# A nanobody against a bacterial helix-turn-helix protein

The target, an HTH cro/C1-type domain-containing protein: MIEIERGSGNVYADLGMPDAEEMRVKAQLAAKIAEIIKTRKWTQQHAARLLGMTQPKLSNMLRGQFRGVSEAKMLDCLAKLGRDVQIVVGPDRHTEAEGHIEVVFAA

The starting nanobody: QVQLQESGGGLVQPGGSLRLSCAASGSISSFFAVGWYRQAPGKQRELVAAIIGGPDKRYADSVKGRFTISRDNAKNTVYLQMNSLKPEDTAVYYCTAWPPLEGLLYWGQGTQVTVSS

Modelled complex:
Amino acid sequence: MIEIERGSGNVYADLGMPDAEEMRVKAQLAAKIAEIIKTRKWTQQHAARLLGMTQPKLSNMLRGQFRGVSEAKMLDCLAKLGRDVQIVVGPDRHTEAEGHIEVVFAA
Amino acid sequence: QVQLQESGGGLVQPGGSLRLSCAASGSISSFFAVGWYRQAPGKQRELVAAIIGGPDKRYADSVKGRFTISRDNAKNTVYLQMNSLKPEDTAVYYCTAWPPLEGLLYWGQGTQVTVSS
């Protein structure tokens, strides 16, 4: 019987990468950008022109090679794709030393 | 649904070699990471090797220099070449994949590797 189970939620952390949380955020942003482009049925060449990047750089980003792409650039990409982006800082946790950054996508 | 099927495990003497294969039902180029974990009896699962994004490969220190991960996108298959095997490498080896946007890992059924005199 094949079992599907919830992992750690962050493969980059499982790999011991020092920037694992940053990479998780970038992965979520890149995946949403890819979803929007696919839903609109755009070529990657057309999307790259709109987003202000070369087609090879866009292709690499959409395949998981996004370490060299800033979060700010990815947010800009989402804005250029017509999505309003809100940054919400939550309340004081009171019980933990450090908060976490996560990405939430509205329906 | 994503299904992962491992093959290539078996019994081998110390110093020997095995090549594990993992056939995927979905395109492996669309996952942000694919890799291999192992679990020895009485121990927690541990990372062995992974391909992250395109060319980035990572190895556990205990296997670096002896194991090589690779993929063949045309065959939709991930490989683990295991050389200079030691008894400490005895474990069930699992193929894993991490798709975008999901907190779930997909696991294969596992393949037993036993290194014994």

## The site

The target offers a helical, largely nonpolar surface around Val11, Tyr12, Leu15, Ala27 and Ala31, bordered by its N-terminal segment and a loop running from Gly64 to Arg67. The nanobody meets it with all three complementarity-determining regions (CDRs) and part of its framework. Residues are numbered sequentially along each chain, not by an antibody scheme.

Every structure and outcome here is computed rather than measured. Each mutant of the nanobody is compared with the reference, the best design up to that point.

## The CDR loops and the helical face

As for Gly54Met/Pro55Tyr/Tyr106Phe, the nanobody is predicted to bind about as well as the starting design, which remains the reference. Met54 only grazes the target's Arg63, and Tyr55 makes less contact with the target's Gln65 than proline does. Phe106 lies against the target's Ile4 just as tyrosine does, suggesting that this contact needs no hydroxyl.

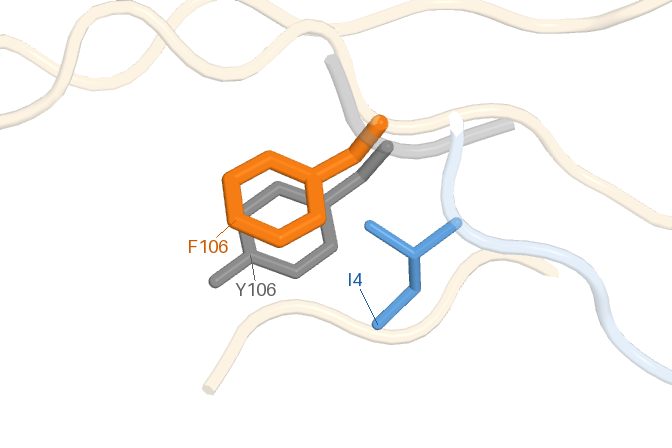
Tyr106Phe beside the target's Ile4, with the old side chain gray, the new one orange and the target blue. Here and below, any dashes link polar atoms that lie close in one sampled model; a bond that most other predictions lack is treated as absent in the text.

The modeled complex suggests that Phe32Asn/Ala50Arg/Ile52Val loosens binding, and the mutant is dropped. In the reference, Phe32 rests on the target's Ala27, Ala31, Gly64 and Phe66, while Ile52 covers its Tyr12 and Leu15. The mutant cannot be placed reliably. Losing an aromatic ring from a nonpolar patch could explain this, as could crowding arginine into position 50, near the target's Leu15.

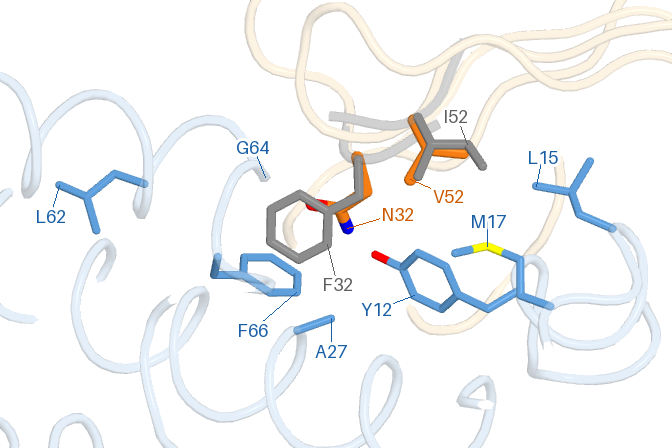
Phe32Asn/Ile52Val laid onto the earlier pose, with target residues including Tyr12, Leu15, Ala27 and Phe66.

Mutant Gly54Tyr/Arg58Val/Trp98Tyr has essentially unchanged predicted binding and is not kept. Val58 replaces a positive charge near the target's Arg67 with a nonpolar contact to its Leu15. Tyr98 keeps contact with the target's Val11 and hydrogen-bonds to its Gly9 backbone, while Tyr54 stays peripheral. However, the nanobody's Leu105 loses a backbone hydrogen bond to the target's Glu5, so gains and losses may cancel.

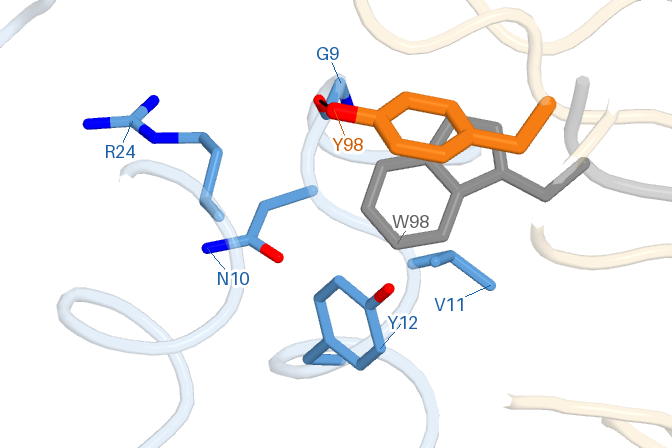
Trp98Tyr with the target's Gly9, Asn10, Val11, Tyr12 and Arg24.

With Pro55Ala/Leu101Pro, expected binding ends up about the same, and the reference stands. The original side chains lie against the target's Gln65 and Ala31, respectively. The mutant's pose is uncertain, so the tie is weak evidence that either contact is dispensable.

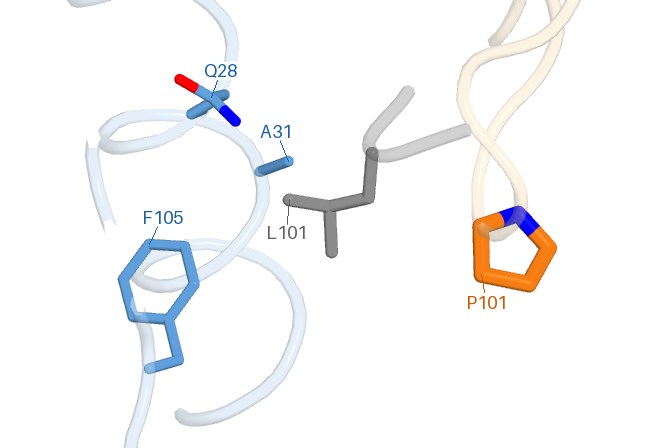
Leu101Pro laid onto the earlier pose, with the target's Gln28, Ala31 and Phe105.

## CDR3 and the edge of CDR2

Modeling suggests that Trp98Tyr/Gly103Asp tightens binding, and this mutant becomes the reference. Gly103 only brushes the target, whereas Asp103 forms a salt bridge with the target's Arg24. The smaller ring at position 98 stays on the target's Val11, and the nanobody's Phe32 and Pro100 extend their contacts across the helical face. The charge pair is a plausible contributor, but this mutant cannot separate the two mutations.

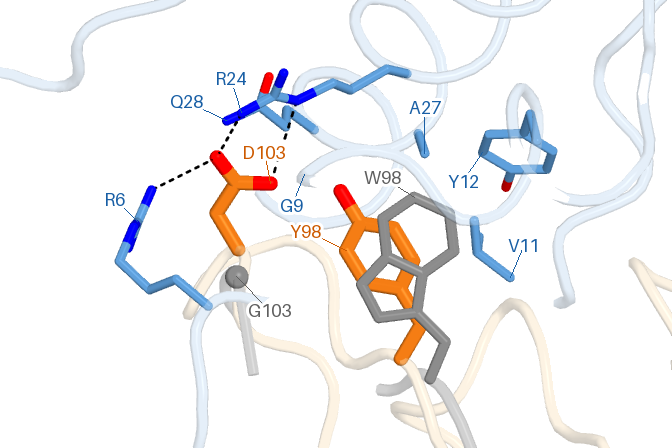
Trp98Tyr/Gly103Asp with target residues including Arg6, Val11, Tyr12 and Arg24.

Mutant Asp103Glu/Tyr106His shows greatly diminished binding in the prediction and is set aside. No dependable pose emerges. Glutamate keeps the charge but adds a methylene, which may spoil the geometry of the bridge to the target's Arg24. Histidine also brings a more polar ring to a position that starts out against the target's Ile4.

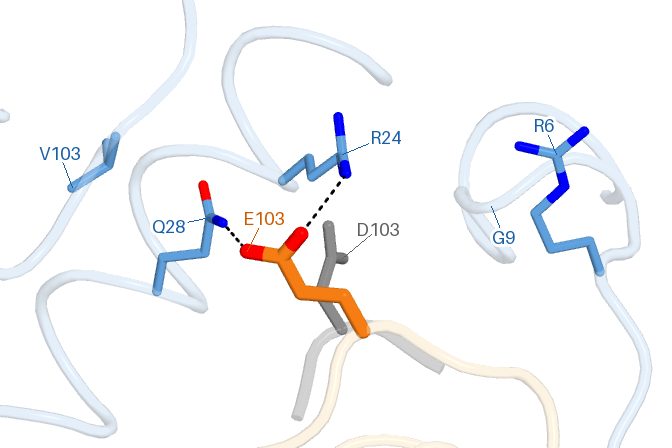
Asp103Glu with the target's Arg6, Gly9, Arg24, Gln28 and Val103.

As for the reversion Tyr98Trp, the nanobody ends up with weaker predicted binding, so tyrosine stays. Tyr98 sits on the target's Val11, while the tryptophan mutant has no well-defined placement. This isolates a preference for tyrosine when Asp103 is present, perhaps because the larger indole crowds the loop.

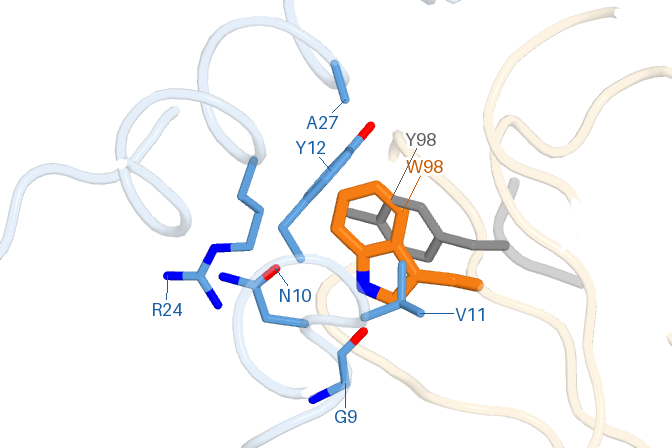
Tyr98Trp with target residues including Val11, Tyr12, Arg24 and Ala27.

The calculation suggests that Asp56Val loosens binding severely, and it is not adopted. Asp56 makes only glancing contact with the target's Arg67, too little to explain the result, and the mutant's pose is unresolved. The aspartate may offset nearby positive charge or support the CDR2 turn.

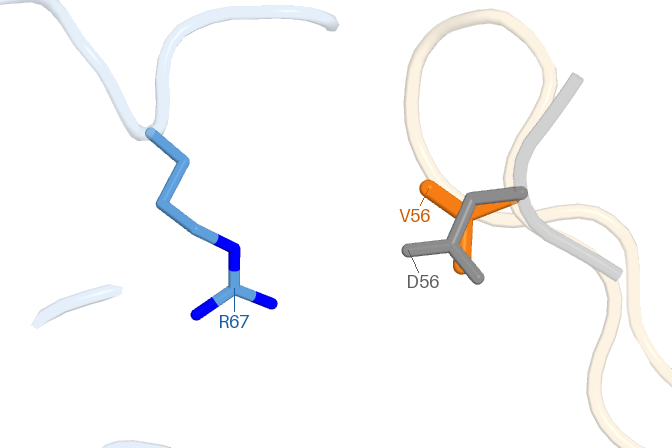
Asp56Val laid onto the earlier pose, beside the target's Arg67.

Mutant Ala50Val/Tyr98Ser/Pro100Glu has sharply reduced predicted binding and is discarded. In the reference, Ala50 meets the target's Leu15, Tyr98 its Val11, and Pro100 its Ala27, Gln28 and Ala31. The mutations add bulk at the first site, remove a ring at the second and put charge at the third. Any could disrupt the fit, and the mutant yields no trustworthy structure to decide among them.

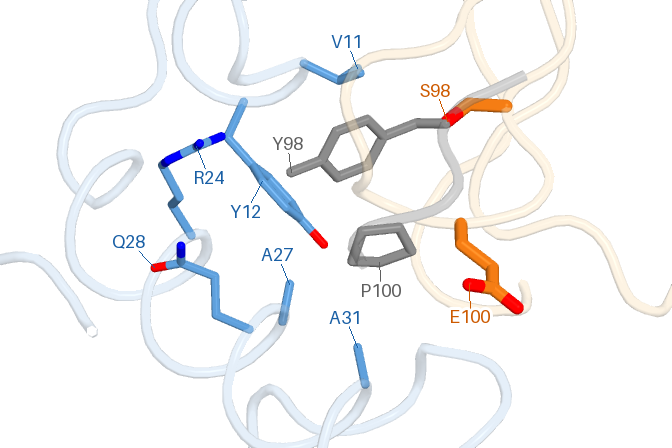
Tyr98Ser/Pro100Glu with target residues including Val11, Ala27, Gln28 and Ala31.

With Phe32Leu/Tyr98Gly/Leu101Phe, the nanobody is expected to bind far worse, and the reference is retained. Phe32 spans the gap between the target's Ala27–Ala31 helical segment and its Leu62–Phe66 stretch, while Leu101 fits against its Ala31, Lys32, Glu35 and Phe105. The mutant cannot be positioned with confidence. Lost aromatic surface at positions 32 and 98 is a likely cause, though the extra bulk at 101 may also matter.

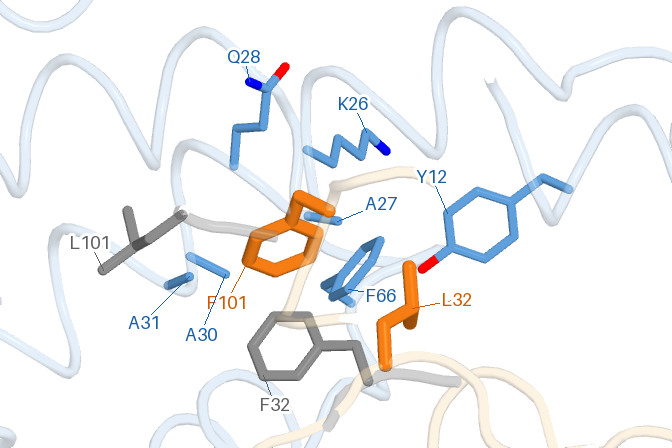
Phe32Leu/Leu101Phe laid onto the earlier pose, with target residues including Ala27, Ala30, Ala31 and Phe66.

## CDR1 and the rim of the interface

The modeled complex indicates that Ala33Ile strengthens binding, making this mutant the reference. Alanine reaches only the target's Val11, whereas isoleucine also reaches its Tyr12 and Leu15. The larger nonpolar side chain appears to fill spare room over this hydrophobic patch. Elsewhere, Asp103 gains contact with the target's Gln28, and Leu105 with its Val11.

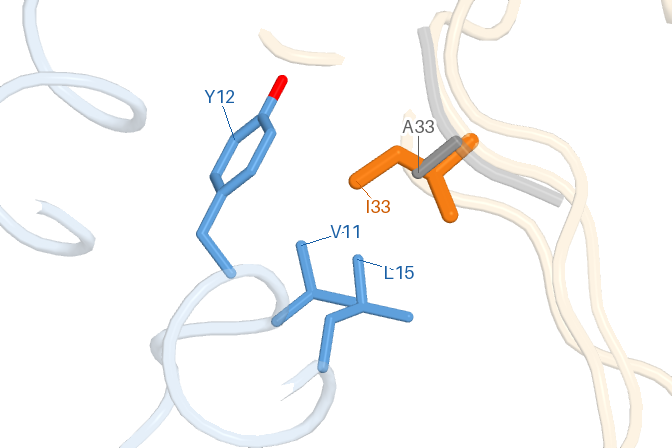
Ala33Ile with the target's Val11, Tyr12 and Leu15.

Mutant Tyr106Gly has diminished computed binding and is not carried forward. In this reference Tyr106 merely skims the target's Glu3, and glycine makes no lasting contact. Yet the nanobody's Phe32, Asp103 and Leu105 also lose contacts, which suggests that the ring helps hold CDR3 in shape or that glycine makes it too flexible.

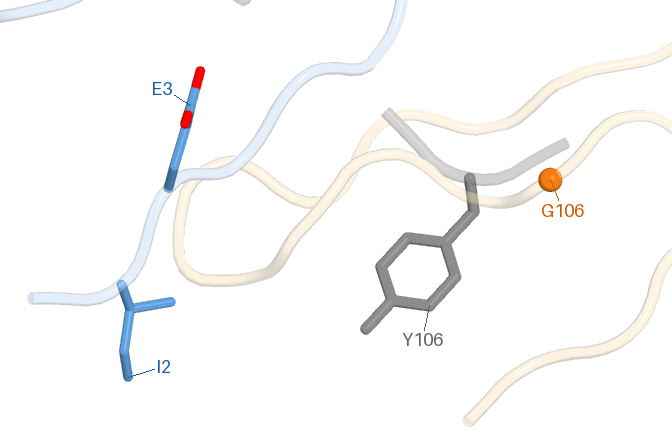
Tyr106Gly with the target's Ile2 and Glu3.

As for Pro55Asp/Lys57Pro/Leu104Val, the nanobody ends up binding better in the model, and all three mutations enter the reference. Where Pro55 grazes the target's Gln65, Asp55 hydrogen-bonds to it and forms a salt bridge with the target's Arg63. Val104 trades a faint contact with the target's Ile4 for a firmer one with its Arg6. Position 57 stays clear of the target. A more negative CDR2 plausibly suits this arginine-bearing edge, although no mutation is isolated.

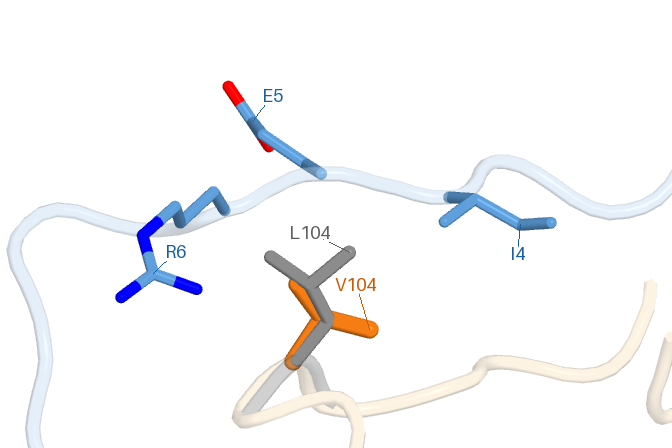
Leu104Val with the target's Ile4, Glu5 and Arg6.

## The CDR3 and CDR2 turns

The prediction suggests that Pro100Ala leaves binding about the same, so proline is retained. Alanine keeps contact with the target's Ala27 but gives up its Gln28 and Ala31. Tyr98 gains contact with the target's Tyr12, while Ile52 loses a backbone hydrogen bond to its Gln65. A small nonpolar residue seems sufficient here.

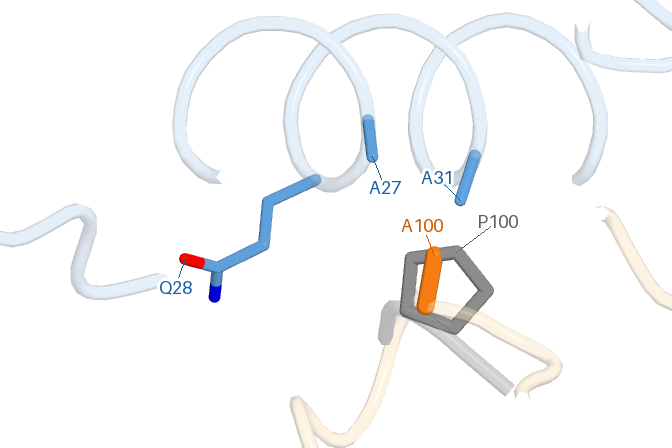
Pro100Ala with the target's Ala27, Gln28 and Ala31.

Mutant Gly53Glu/Asp103Glu shows a large drop in predicted binding and is dropped. In the reference, the Gly53 backbone hydrogen-bonds to the target's Arg63, and Asp103 pairs with its Arg6 and Arg24. The mutant's placement is unreliable. A side chain at 53 may obstruct the close backbone approach. Glu103 is shared with an earlier poor mutant, which casts suspicion on it without proving it responsible.

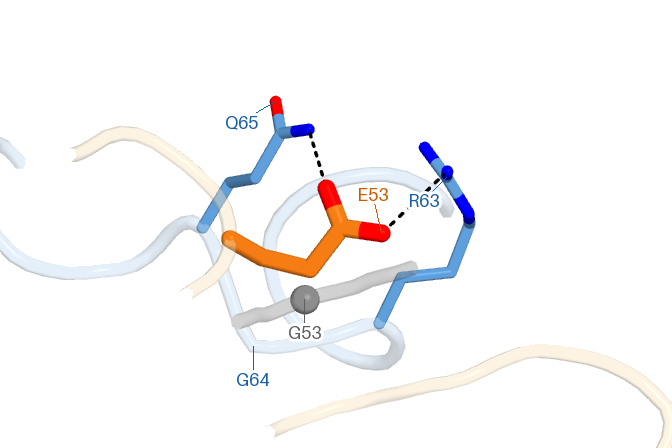
Gly53Glu with the target's Arg63, Gly64 and Gln65.

With Pro100Ser, predicted binding ends up far weaker, and the reference is unchanged. The nanobody shifts, leaving serine in loose contact with the target's Ala31, Ala34 and Leu62, and pulling Leu101 off Ala31. Since alanine is tolerated, loss of the proline ring alone is an unlikely explanation. More probably, a hydroxyl is ill suited to this largely nonpolar spot.

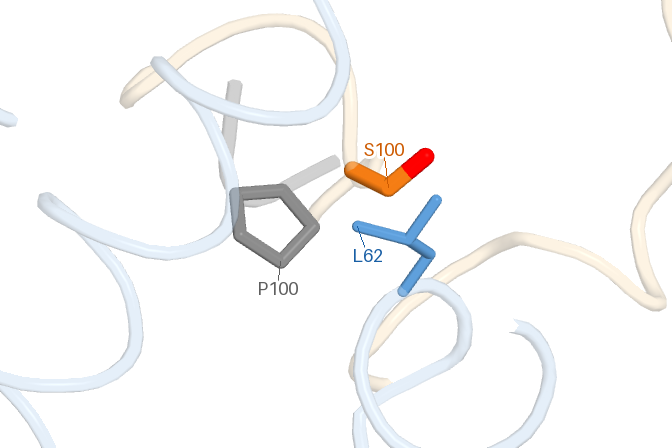
Pro100Ser beside the target's Leu62, with the old binder laid onto the new pose.

The modeled complex suggests that Pro99Asp tightens binding, and the mutant becomes the reference. Neither residue makes a persistent contact with the target. The framework's Gln109 gains contact with the target's Ile2, and Pro100 loses its contact with the target's Gln28. These small changes do not explain the gain, which may reflect loop conformation or longer-range electrostatics.

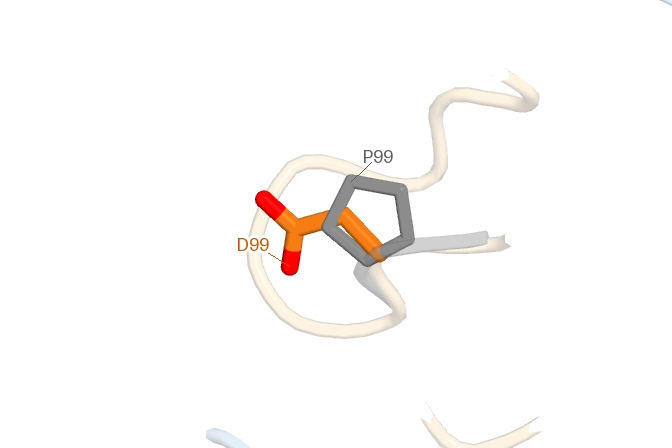
Pro99Asp, with no target residue close enough to be drawn.

Mutant Ile52Val preserves predicted binding without improving it, so isoleucine stays. Both side chains lie against the target's Leu15, and the extra carbon appears unnecessary. This points toward Phe32Asn or Ala50Arg as the cause of the earlier triple mutant's decline, although the background has since changed.

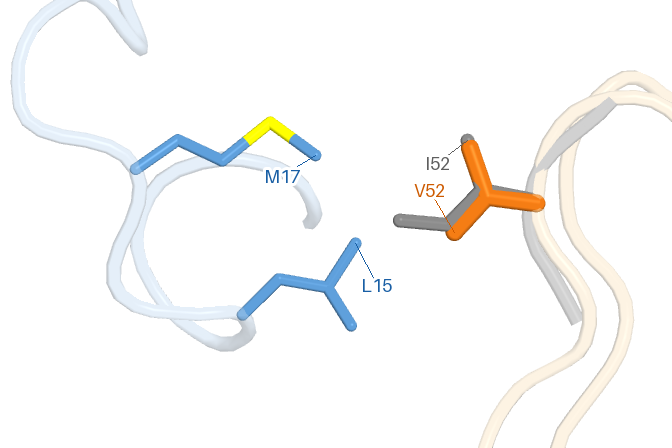
Ile52Val with the target's Leu15 and Met17.

## The whole complex

The best design carries Ala33Ile/Pro55Asp/Lys57Pro/Trp98Tyr/Pro99Asp/Gly103Asp/Leu104Val. It is predicted to bind far better than the starting nanobody, and its interface is modeled with confidence.

Its sequence is: QVQLQESGGGLVQPGGSLRLSCAASGSISSFFIVGWYRQAPGKQRELVAAIIGGDDPRYADSVKGRFTISRDNAKNTVYLQMNSLKPEDTAVYYCTAYDPLEDVLYWGQGTQVTVSS

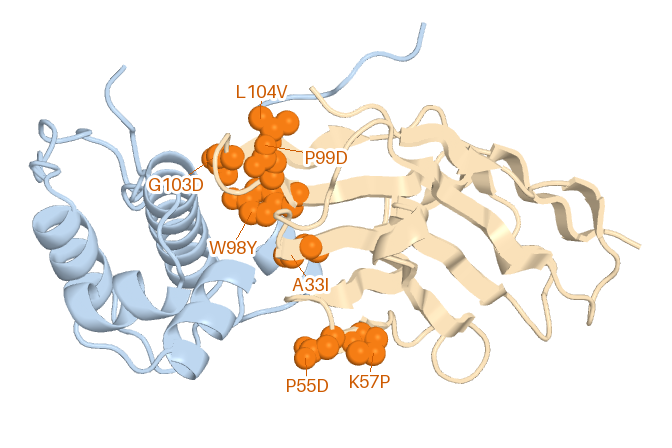
The final complex, with the target pale blue, the nanobody pale orange and the side chains that differ from the start as orange spheres.

## What the target wants from a binder

The predictions favor a closely fitted nonpolar center. Ile33 and Tyr98 cover the target's Val11 and Tyr12, outperforming alanine and tryptophan, respectively. Isoleucine or valine at 52 serves for the target's Leu15. Phe32, proline or alanine at 100, and Leu101 cover the helical face around the target's Ala27 and Ala31.

At the rim, the predictions favor aspartates near the target's arginines: Asp103 at Arg24, Asp55 at Arg63 and Asp56 near Arg67. Asp99 helps without direct contact. Gly53 supplies a backbone hydrogen bond, and an aromatic ring at 106 appears useful. Unmutated framework residues complete the interface, with Tyr37 bonding to the target's Asp14, and Arg45 and Trp107 to its Glu5.

The clearest mutations to avoid, each predicted to weaken binding alone, are Pro100Ser, Asp56Val, Tyr106Gly and, alongside Asp103, Tyr98Trp. Replacing Phe32, enlarging Ala50 or Gly53, shrinking Tyr98 and lengthening Asp103 to glutamate are also disfavored, though only on the evidence of combined mutations.